Mutating an antibody Fv against dynein light chain

The target is dynein light chain: MLLSPNKSRKMSDRKAVIKNADMSEEMQQDAVDCATQALEKYNIEKDIAAYIKKEFDKKYNPTWHCIVGRNFGSYVTHETRHFIYFYLGQVAILLFKSG

The starting Fv, numbered sequentially along each chain, is: VH: QVQLQQSGPELVKPGASVKISCKASGYTFDNYAMSWVKQRPGEGPEWIGRILLIFGKSSSTGKFKDKATLTADKSSNTAYIHLSSLTSEDSAVYFCARPAYPRAFAYWGQGTTLTVSS VL: DIQMTQSPASLSASVGEAVTITCRLSENVDNFFAWYQQKQGKSPQLLVYRSDNLAEGVPSRFSGSGSGTQFSLKINSLQPEDFGTYYCQHSNYSTYTFGGGTKLEIK

Predicted starting complex, target first:
């Protein structure tokens, strides 16, 4: 688990670092915006992932998948131009379309 | 507490240029796009465009592509709109605005009144 | 381009009444539709996002609804602070389009 609020709750501590992307820059910005908002609303990693996945299904059509955590391995197949892996602070976010 | 603080009102002559600033605080500046909105007296808001701050890339509607240039200084958390070749049609209040919900602007600057007068 | 018609352009109502403001679009759109209140001389303030979700701090007397080509904002039991101008807005992220506004005045 994870993300407990701390007293300062500094938003600058959650700067995005994109590690790998096969995705347009506009969509990458959307993913970061969406994840940042998710982290402001939810503390539990599965709820954060659910928020991001649902927003991307609505905005860019199904079917999106999202994984949120600090330490995980992954092995996925994604549609071309529909993959991003990034950090917000220490939290890793994998978002991709498949299916 | 998210705050967007814009520069003060401007009175300029036709043909001049102006640069309006929007200083952001209370959030991670780079993680959000910043939009600019024009509102003439008695009219509804009109979206000018936005800057994608992760990439430093901007876009604007065709109406504004030759009028407005959107930039930002990430080190000072400040977004800018540069308006050129000013005419009386450019007299308006200009707002910076940031989303907090998908495709909706939850946070707005206080507005900057631009008056273009000979 | 999507054409957006906000109605009525102005509206007079008494404190305690209910009012409804409508935006119609020239084609079907998704539900990323928003409503704003603007007091004279101030910036717009978000009331509703994604058609029917209240923004933080917005009183429950406000509600949004609609889909496709028609979206509405309803204010139940109008209060003195609700008078001002209201704007609808749609976005496909590439563009943002605002309605022409509805001025709500005290009767």
């Amino acid at each position: 688990m994870l993300l407990s609020p701390n007293k300062s709750r500094k938003m600058s501590d959650r700067k995005a670092v994109i590690k790998n992307a096969d995705m347009s820059e506009e969509m990458q910005q959307d993913a970061v915006d969406c994840a940042t908002q998710a982290l402001e609303k939810y503390n539990i990693e599965k709820d954060i992932a659910a928020y991001i996945k649902k927003e991307f299904d609505k905005k860019y059509n199904p079917t999106w998948h999202c994984i949120v955590g600090r330490n995980f391995g992954s092995y996925v197949t994604h549609e071309t131009r529909h993959f991003i892996y990034f950090y917000l602070g220490q939290v890793a976010i994998l978002l991709f379309k498949s299916g | 507490q998210v705050q967007l603080q814009q520069s003060g009102p401007e009175l300029v002559k036709p043909g001049a240029s102006v640069k309006i600033s929007c200083k952001a605080s209370g959030y991670t500046f780079d993680n959000y796009a910043m939009s600019w909105v024009k509102q003439r007296p008695g009219e509804g808001p009109e979206w000018i465009g936005r800057i994608l701050l992760i990439f430093g890339k901007s876009s604007s509607t065709g109406k504004f592509k030759d009028k407005a240039t959107l930039t930002a200084d990430k080190s000072s958390n400040t977004a800018y709109i540069h308006l050129s070749s000013l005419t009386s049609e450019d007299s308006a209040v200009y707002f910076c605005a940031r989303p907090a919900y998908p495709r909706a602007f939850a946070y707005w600057g206080q507005g900057t009144t631009l008056t273009v007068s000979s | 381009d999507i054409q957006m018609t906000q109605s009525p352009a102005s509206l007079s109502a008494s404190v305690g009444e209910a009012v409804t403001i409508t935006c119609r679009l020239s084609e079907n759109v998704d539900n990323f539709f928003a409503w704003y209140q603007q007091k004279q001389g101030k910036s717009p303030q978000l009331l509703v996002y994604r058609s029917d979700n209240l923004a933080e701090g917005v009183p429950s007397r406000f509600s949004g609804s609609g889909s496709g080509t028609q979206f509405s904002l309803k204010i139940n039991s109008l209060q003195p602070e609700d008078f001002g101008t209201y704007y609808c807005q749609h976005s496909n992220y590439s563009t943002y389009t605002f309605g022409g506004g509805t001025k709500l005045e005290i009767k």

All structures and binding effects described here are predicted by computation, and none has been measured.

Does VH L52N+I54F gain or lose affinity compared with the starting design, our current lead? In CDR-H2, VH L52 rests against target E26 and Q29, while VH I54 touches target I18, Q29 and V32 and hydrogen-bonds to Q29 through its backbone.

Prediction: It loses a great deal. No reliable bound structure emerges, so any explanation is tentative: asparagine gives up a nonpolar surface, and phenylalanine may be too bulky.

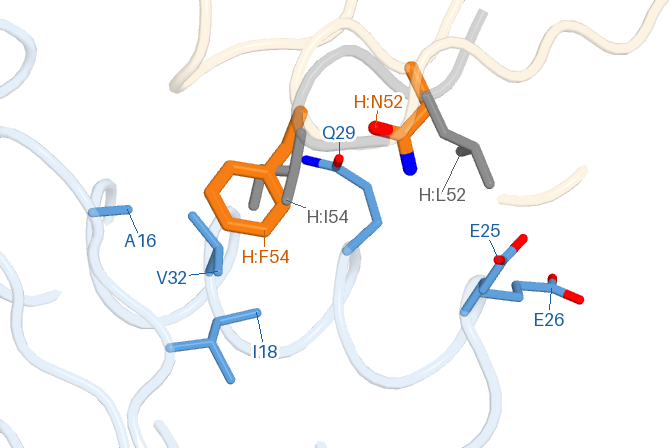
VH L52N+I54F near target I18, E26, Q29 and V32, with old side chains gray, new ones orange and target residues blue. Throughout, dashed lines are the polar contacts of just the one model drawn; the text goes by what most predictions agree on, which may be fewer bonds.

Does VH D30I+P102L hurt binding? VH D30, in CDR-H1, forms a salt bridge with target K15, and VH P102, in CDR-H3, lies against target E55.

Prediction: No, it helps, and this variant becomes the current lead. VH I30 leans on target K15 and adds a backbone hydrogen bond to Q29, while VH L102 reaches both target E55 and K59. VH N31 gains a backbone bond to target D33, and VH L52 and F55 extend to target E25 and I18 respectively. A closer overall fit probably outweighs the lost salt bridge.

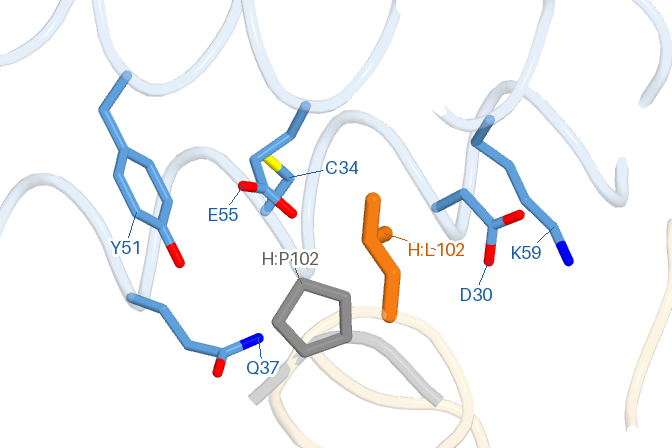
VH P102L beside target E55 and K59.

Does VH Y32F+I54F lose affinity? VH Y32, in CDR-H1, lies along the target helix at D33, T36 and Q37, and VH I54 touches target I18, Q29 and V32.

Prediction: Yes, it loses heavily. VH F32 keeps the tyrosine's contacts, but VH F54 shifts toward target A16 and away from V32, and VH F55 leaves target I18. The ring at VH 54 seems a poor fit, though the missing hydroxyl at VH 32 could also matter.

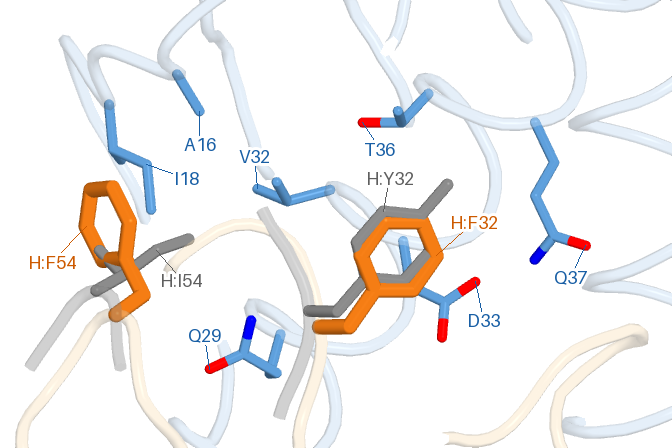
VH Y32F+I54F near target A16, I18, V32, D33 and T36.

If we swap in VH L52I+I54V+Y101F and VL D30N, does the Fv hold on any differently? VH L52 touches target E25, E26 and Q29, and VH I54 touches target I18, Q29 and V32. VH Y101 only grazes target Q37, and VL D30 has no lasting contact.

Prediction: Not really, and the lead stays. VH I52 keeps only target Q29, VH V54 keeps only target I18, and several backbone hydrogen bonds disappear. The other mutated residues remain marginal. Similar chemistry may soften these changes, but the contacts do not explain the unchanged result.

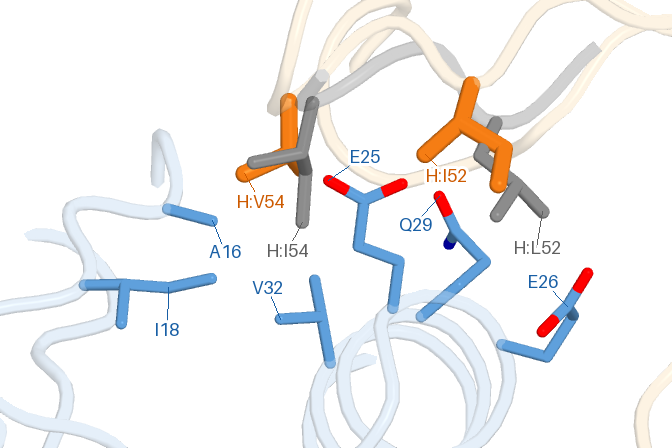
VH L52I+I54V near target I18, E26, Q29 and V32.

How does VH Y32S+I54K bind compared with the current lead? VH Y32 covers target D33, T36 and Q37, and VH I54 meets the nonpolar target residues I18 and V32.

Prediction: It binds far more weakly, with no dependable placement on the target. Serine probably covers too little of the helix, and lysine would bring a charge into a greasy patch.

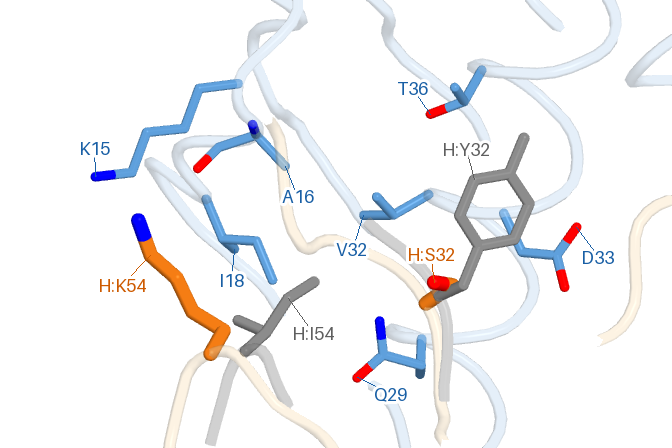
VH Y32S+I54K, laid onto the lead's pose, near target I18, V32, D33 and T36.

What is VH Y32R+I54G likely to do to binding? Again, the original residues rest on the target helix around T36 and on the target I18/V32 patch.

Prediction: It is likely to diminish binding sharply, and the complex cannot be modelled with confidence. Glycine leaves no side chain to fill the patch, and flexible arginine may replace a flat ring poorly.

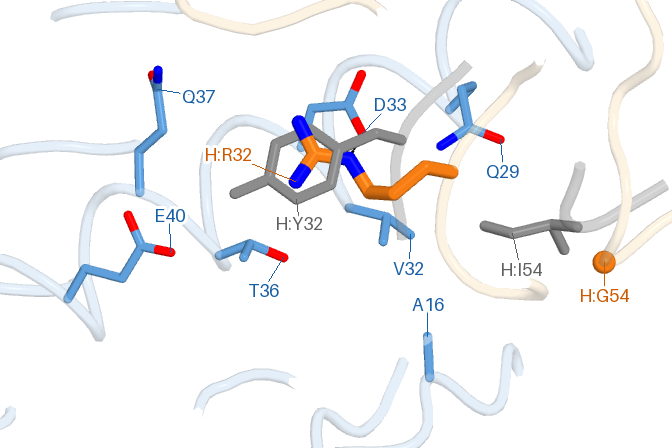
VH Y32R+I54G near target V32, D33, T36 and Q37.

Does VH L53Y+F55Q gain or lose affinity? In CDR-H2, the backbone of VH L53 hydrogen-bonds to target Q29, and VH F55 touches target I18, E25 and Q28.

Prediction: It loses by a wide margin. VH Y53 only brushes target Q29, and VH Q55 retains just target E25. The backbone bonds from VH I30 and N31 to target Q29 and D33 also go, suggesting that the disturbance spreads to the neighbouring loop.

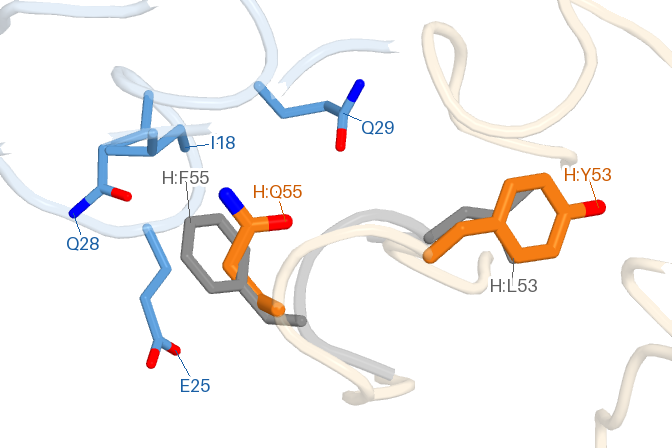
VH L53Y+F55Q near target I18, E25, Q28 and Q29.

Does VH Y32I+S59D hurt binding? VH Y32 spans target D33, T36 and Q37, while VH S59, in CDR-H2, lightly touches target E26.

Prediction: Yes, it hurts. VH I32 no longer reaches target Q37, and VH D59 puts a negative charge beside target E26. Reduced coverage and repulsion plausibly outweigh a new salt bridge between VH R98 and target E40.

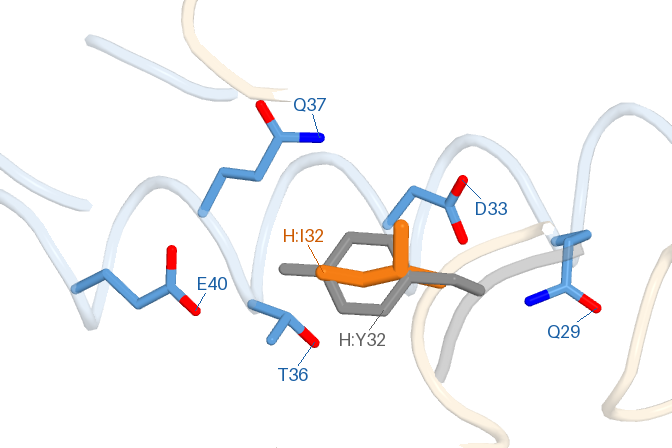
VH Y32I beside target D33, T36 and Q37.

Does VH A33L+L53Y lose affinity? VH A33, in CDR-H1, skims target Q29, which also hydrogen-bonds to the VH L53 backbone.

Prediction: Yes, affinity is lost. VH L33 makes fuller contact with target Q29, but VH Y53 detaches, and the backbone bonds from VH I30 and N31 to target Q29 and D33 break again. Larger side chains may crowd the loops here.

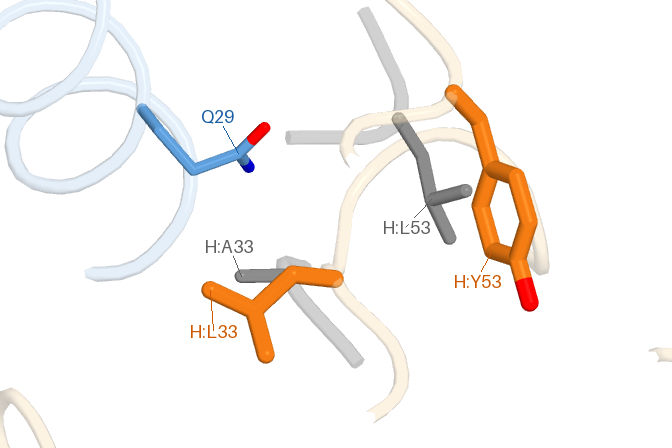
VH A33L+L53Y around target Q29.

If we swap in VH N31F+L52T, does the Fv hold on any differently? VH N31 hydrogen-bonds to target R14, A16, Q29, D33 and T36 and touches V32. VH L52 lies against target E25, E26 and Q29.

Prediction: Yes, it loses much of its hold, and no trustworthy complex forms. Phenylalanine cannot reproduce asparagine's side-chain hydrogen bonds, a likely cause, although the smaller, polar threonine may contribute.

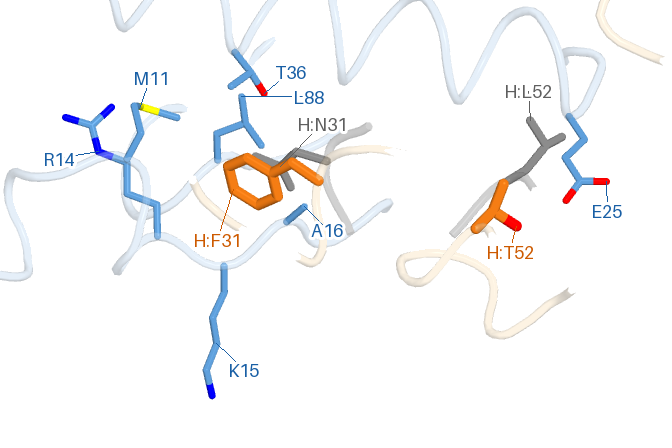
VH N31F+L52T near target R14, A16, E25 and T36.

How does VH Y32L+F55Q bind compared with the current lead? The VH Y32 ring covers target D33, T36 and Q37, and the VH F55 ring meets target I18, E25 and Q28.

Prediction: It binds much more weakly. VH L32 keeps only target D33, VH Q55 makes glancing contacts, and VH N31 loses its bonds to target D33 and T36 despite a new contact with A16. The broad aromatic surfaces appear hard to replace.

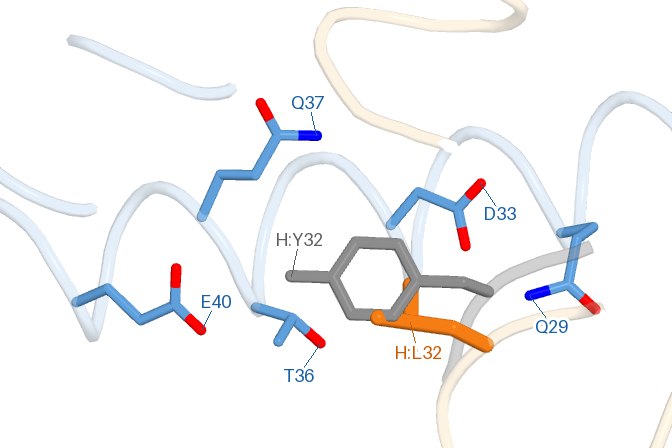
VH Y32L beside target D33, T36 and Q37.

What is VH Y27W+L53K+A100V with VL Y93L likely to do to binding? VH Y27 and A100 graze target M11 and Q37 respectively, and the VH L53 backbone bonds to target Q29. VL Y93, in CDR-L3, hydrogen-bonds to the target K59 backbone and touches Y60.

Prediction: It is likely to diminish binding. VH W27 and V100 stay peripheral, while VL L93 touches target K59 and Y60 without a hydrogen bond. VH I30 and K53 lack the backbone bonds to target Q29, and VH N31 loses its bond to target D33. These polar losses may account for the decline.

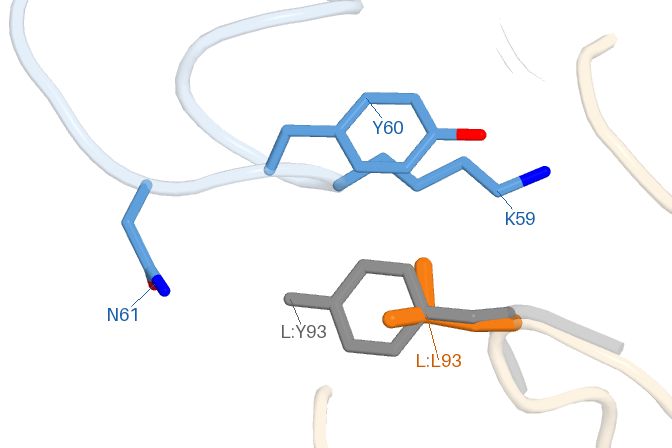
VL Y93L beside target K59, Y60 and N61.

Does VH Y32K+L53N+I54T+R103I gain or lose affinity? VH Y32 covers the target helix at D33, T36 and Q37, VH L53 and I54 bond to target Q29, and VH I54 also touches target I18 and V32. VH R103 rests against the similarly charged target K59.

Prediction: It loses affinity. The Fv shifts on the target. VH K32 hydrogen-bonds to the target D33 backbone, and VH N53 and T54 bond to target Q29, but the I18/V32 contact vanishes and VH I103 finds no partner. New polar bonds seem not to compensate for lost packing.

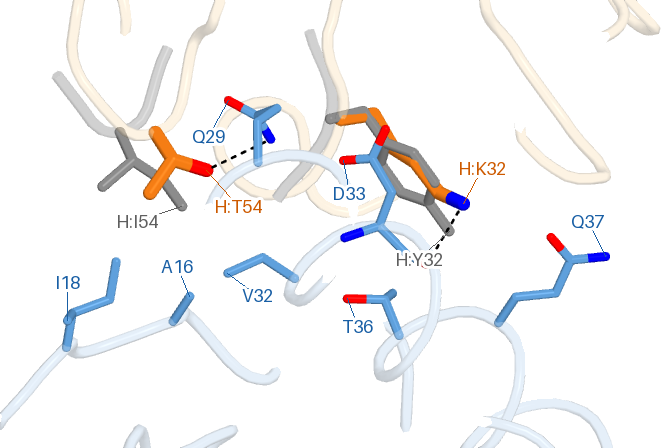
VH Y32K+I54T near target I18, Q29, V32 and D33.

Does VH Y32T+L102R hurt binding? VH Y32 lies across target D33, T36 and Q37, and VH L102 sits against target E55 and K59.

Prediction: Yes, it hurts. VH T32 hydrogen-bonds to target D33 but gives up T36 and Q37. VH R102 only skims its neighbours, forming no salt bridge with target E55. Both sites probably benefit more from a snug surface than from added polarity.

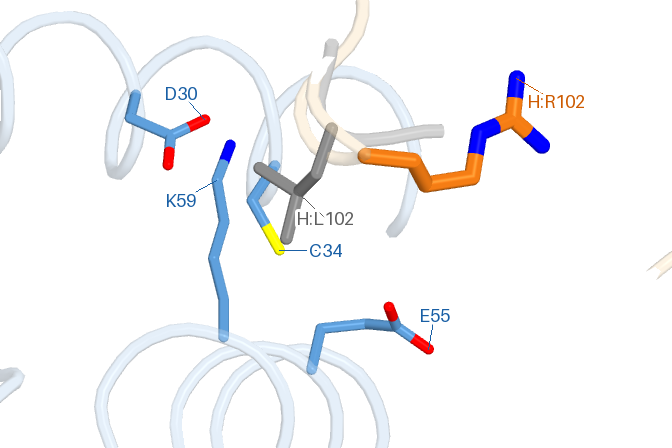
VH L102R near target D30, E55 and K59.

Does VH K57Y+R103D lose affinity? VH K57, in CDR-H2, forms a salt bridge with target E25, and VH R103 lies against positively charged target K59.

Prediction: No, affinity is about preserved, and the lead stays. VH Y57 merely brushes target E25, VH D103 has no stable partner, and VH L102 gains a backbone bond to target K59. That bond and relief from repulsion may offset the lost salt bridge.

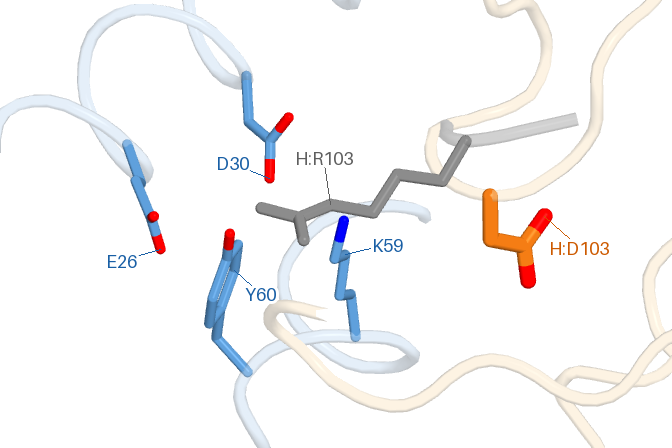
VH R103D near target K59 and Y60.

If we swap in VH I30T+I54L, does the Fv hold on any differently? VH I30 touches target K15, VH I54 touches target I18, Q29 and V32, and both backbones bond to target Q29.

Prediction: Yes, it holds on better and becomes the current lead. Both backbone bonds survive, and VH L54 still meets target I18 and V32. VH T30 leaves target K15, and VH F55 leaves target I18. Leucine's shape may suit the patch, but the contacts offer no clear explanation.

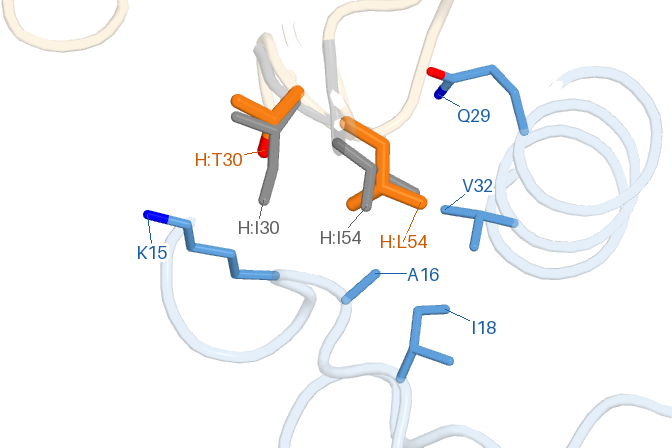
VH I30T+I54L near target K15, I18, Q29 and V32.

How does VH K57R+Y101Q bind compared with the current lead? VH K57 pairs with target E25, and VH Y101, in CDR-H3, makes faint contact with target Q37.

Prediction: It binds far more weakly, without a credible bound structure. The old contacts hardly explain this. Arginine preserves the charge at VH 57, so one possibility is that the ring at VH 101, retained in the earlier Y101F mutation, supports its loop.

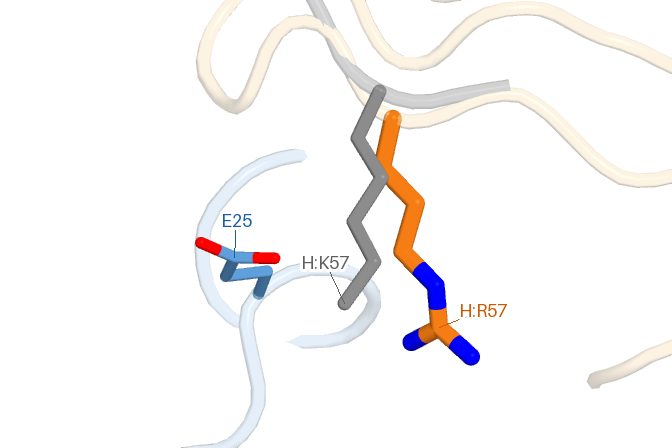
VH K57R, laid onto the lead's pose, beside target E25.

What is VH K57R+P99K with VL D30K+D52S likely to do to binding? VH K57 pairs with target E25, and VH P99, in CDR-H3, just reaches target D33. VL D30 and D52, in CDR-L1 and CDR-L2, make no lasting contact.

Prediction: It is likely to enhance binding, and this variant becomes the current lead. VH R57 keeps the salt bridge, so arginine is tolerated here. VH K99 forms salt bridges with target D30 and D33, despite nearby target K59. VL K30 and Y93 hydrogen-bond to target N61, while VL S52 stays out of contact. Better charge matching on the acidic helix is a plausible reason, though no mutation is tested alone.

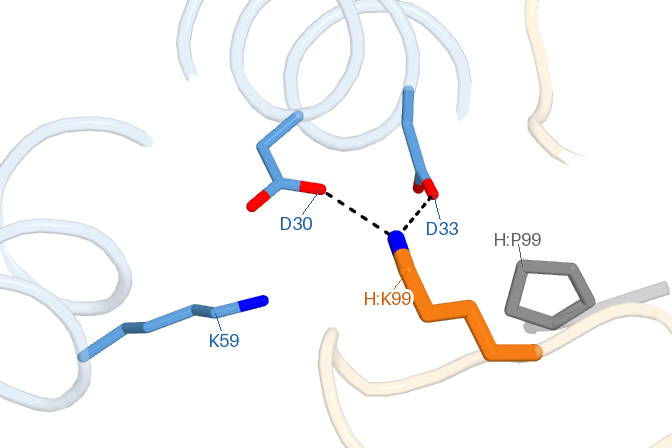
VH P99K near target D30, D33 and K59.

This lead is the best design overall, with a confidently modelled interface and far better predicted binding than the start. It carries VH D30T+I54L+K57R+P99K+P102L and VL D30K+D52S.

Its sequence is: VH: QVQLQQSGPELVKPGASVKISCKASGYTFTNYAMSWVKQRPGEGPEWIGRILLLFGRSSSTGKFKDKATLTADKSSNTAYIHLSSLTSEDSAVYFCARKAYLRAFAYWGQGTTLTVSS VL: DIQMTQSPASLSASVGEAVTITCRLSENVKNFFAWYQQKQGKSPQLLVYRSSNLAEGVPSRFSGSGSGTQFSLKINSLQPEDFGTYYCQHSNYSTYTFGGGTKLEIK

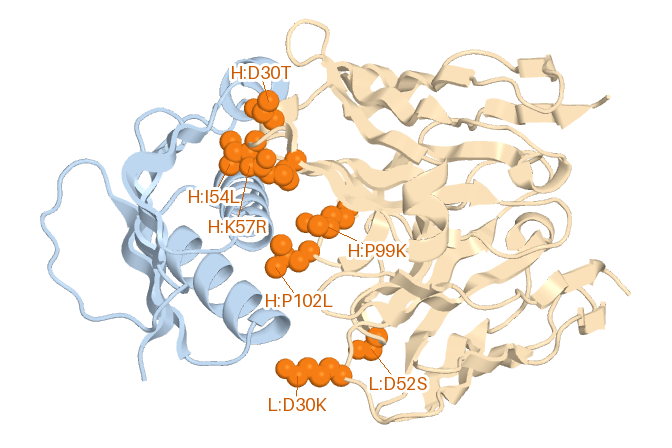
The final complex, with the target pale blue, the Fv pale orange and side chains that differ from the start as orange spheres.

For this target, the predictions favor loops seated closely on the helix running from target E25 to Q37. VH 30, 31, 53 and 54 offer backbone hydrogen bonds to target Q29, and asparagine at VH 31 adds side-chain bonds nearby. The target I18/V32 patch suits a medium aliphatic residue at VH 54, with leucine in the best design. Also favored are tyrosine at VH 32, phenylalanine at VH 55 and leucine at VH 52, 53 and 102. Around this core, positive residues at VH 50, 57 and 99 match target E26, E25 and D30/D33 respectively, while VL K30 and Y93 engage target N61.

The predictions argue against aromatic, charged, polar or absent side chains at VH 54, replacing VH N31, Y32 or L53, removing the rings at VH 55 or 101, and placing an acid near target E26. Because every variant combines mutations, these preferences are inferences about each position.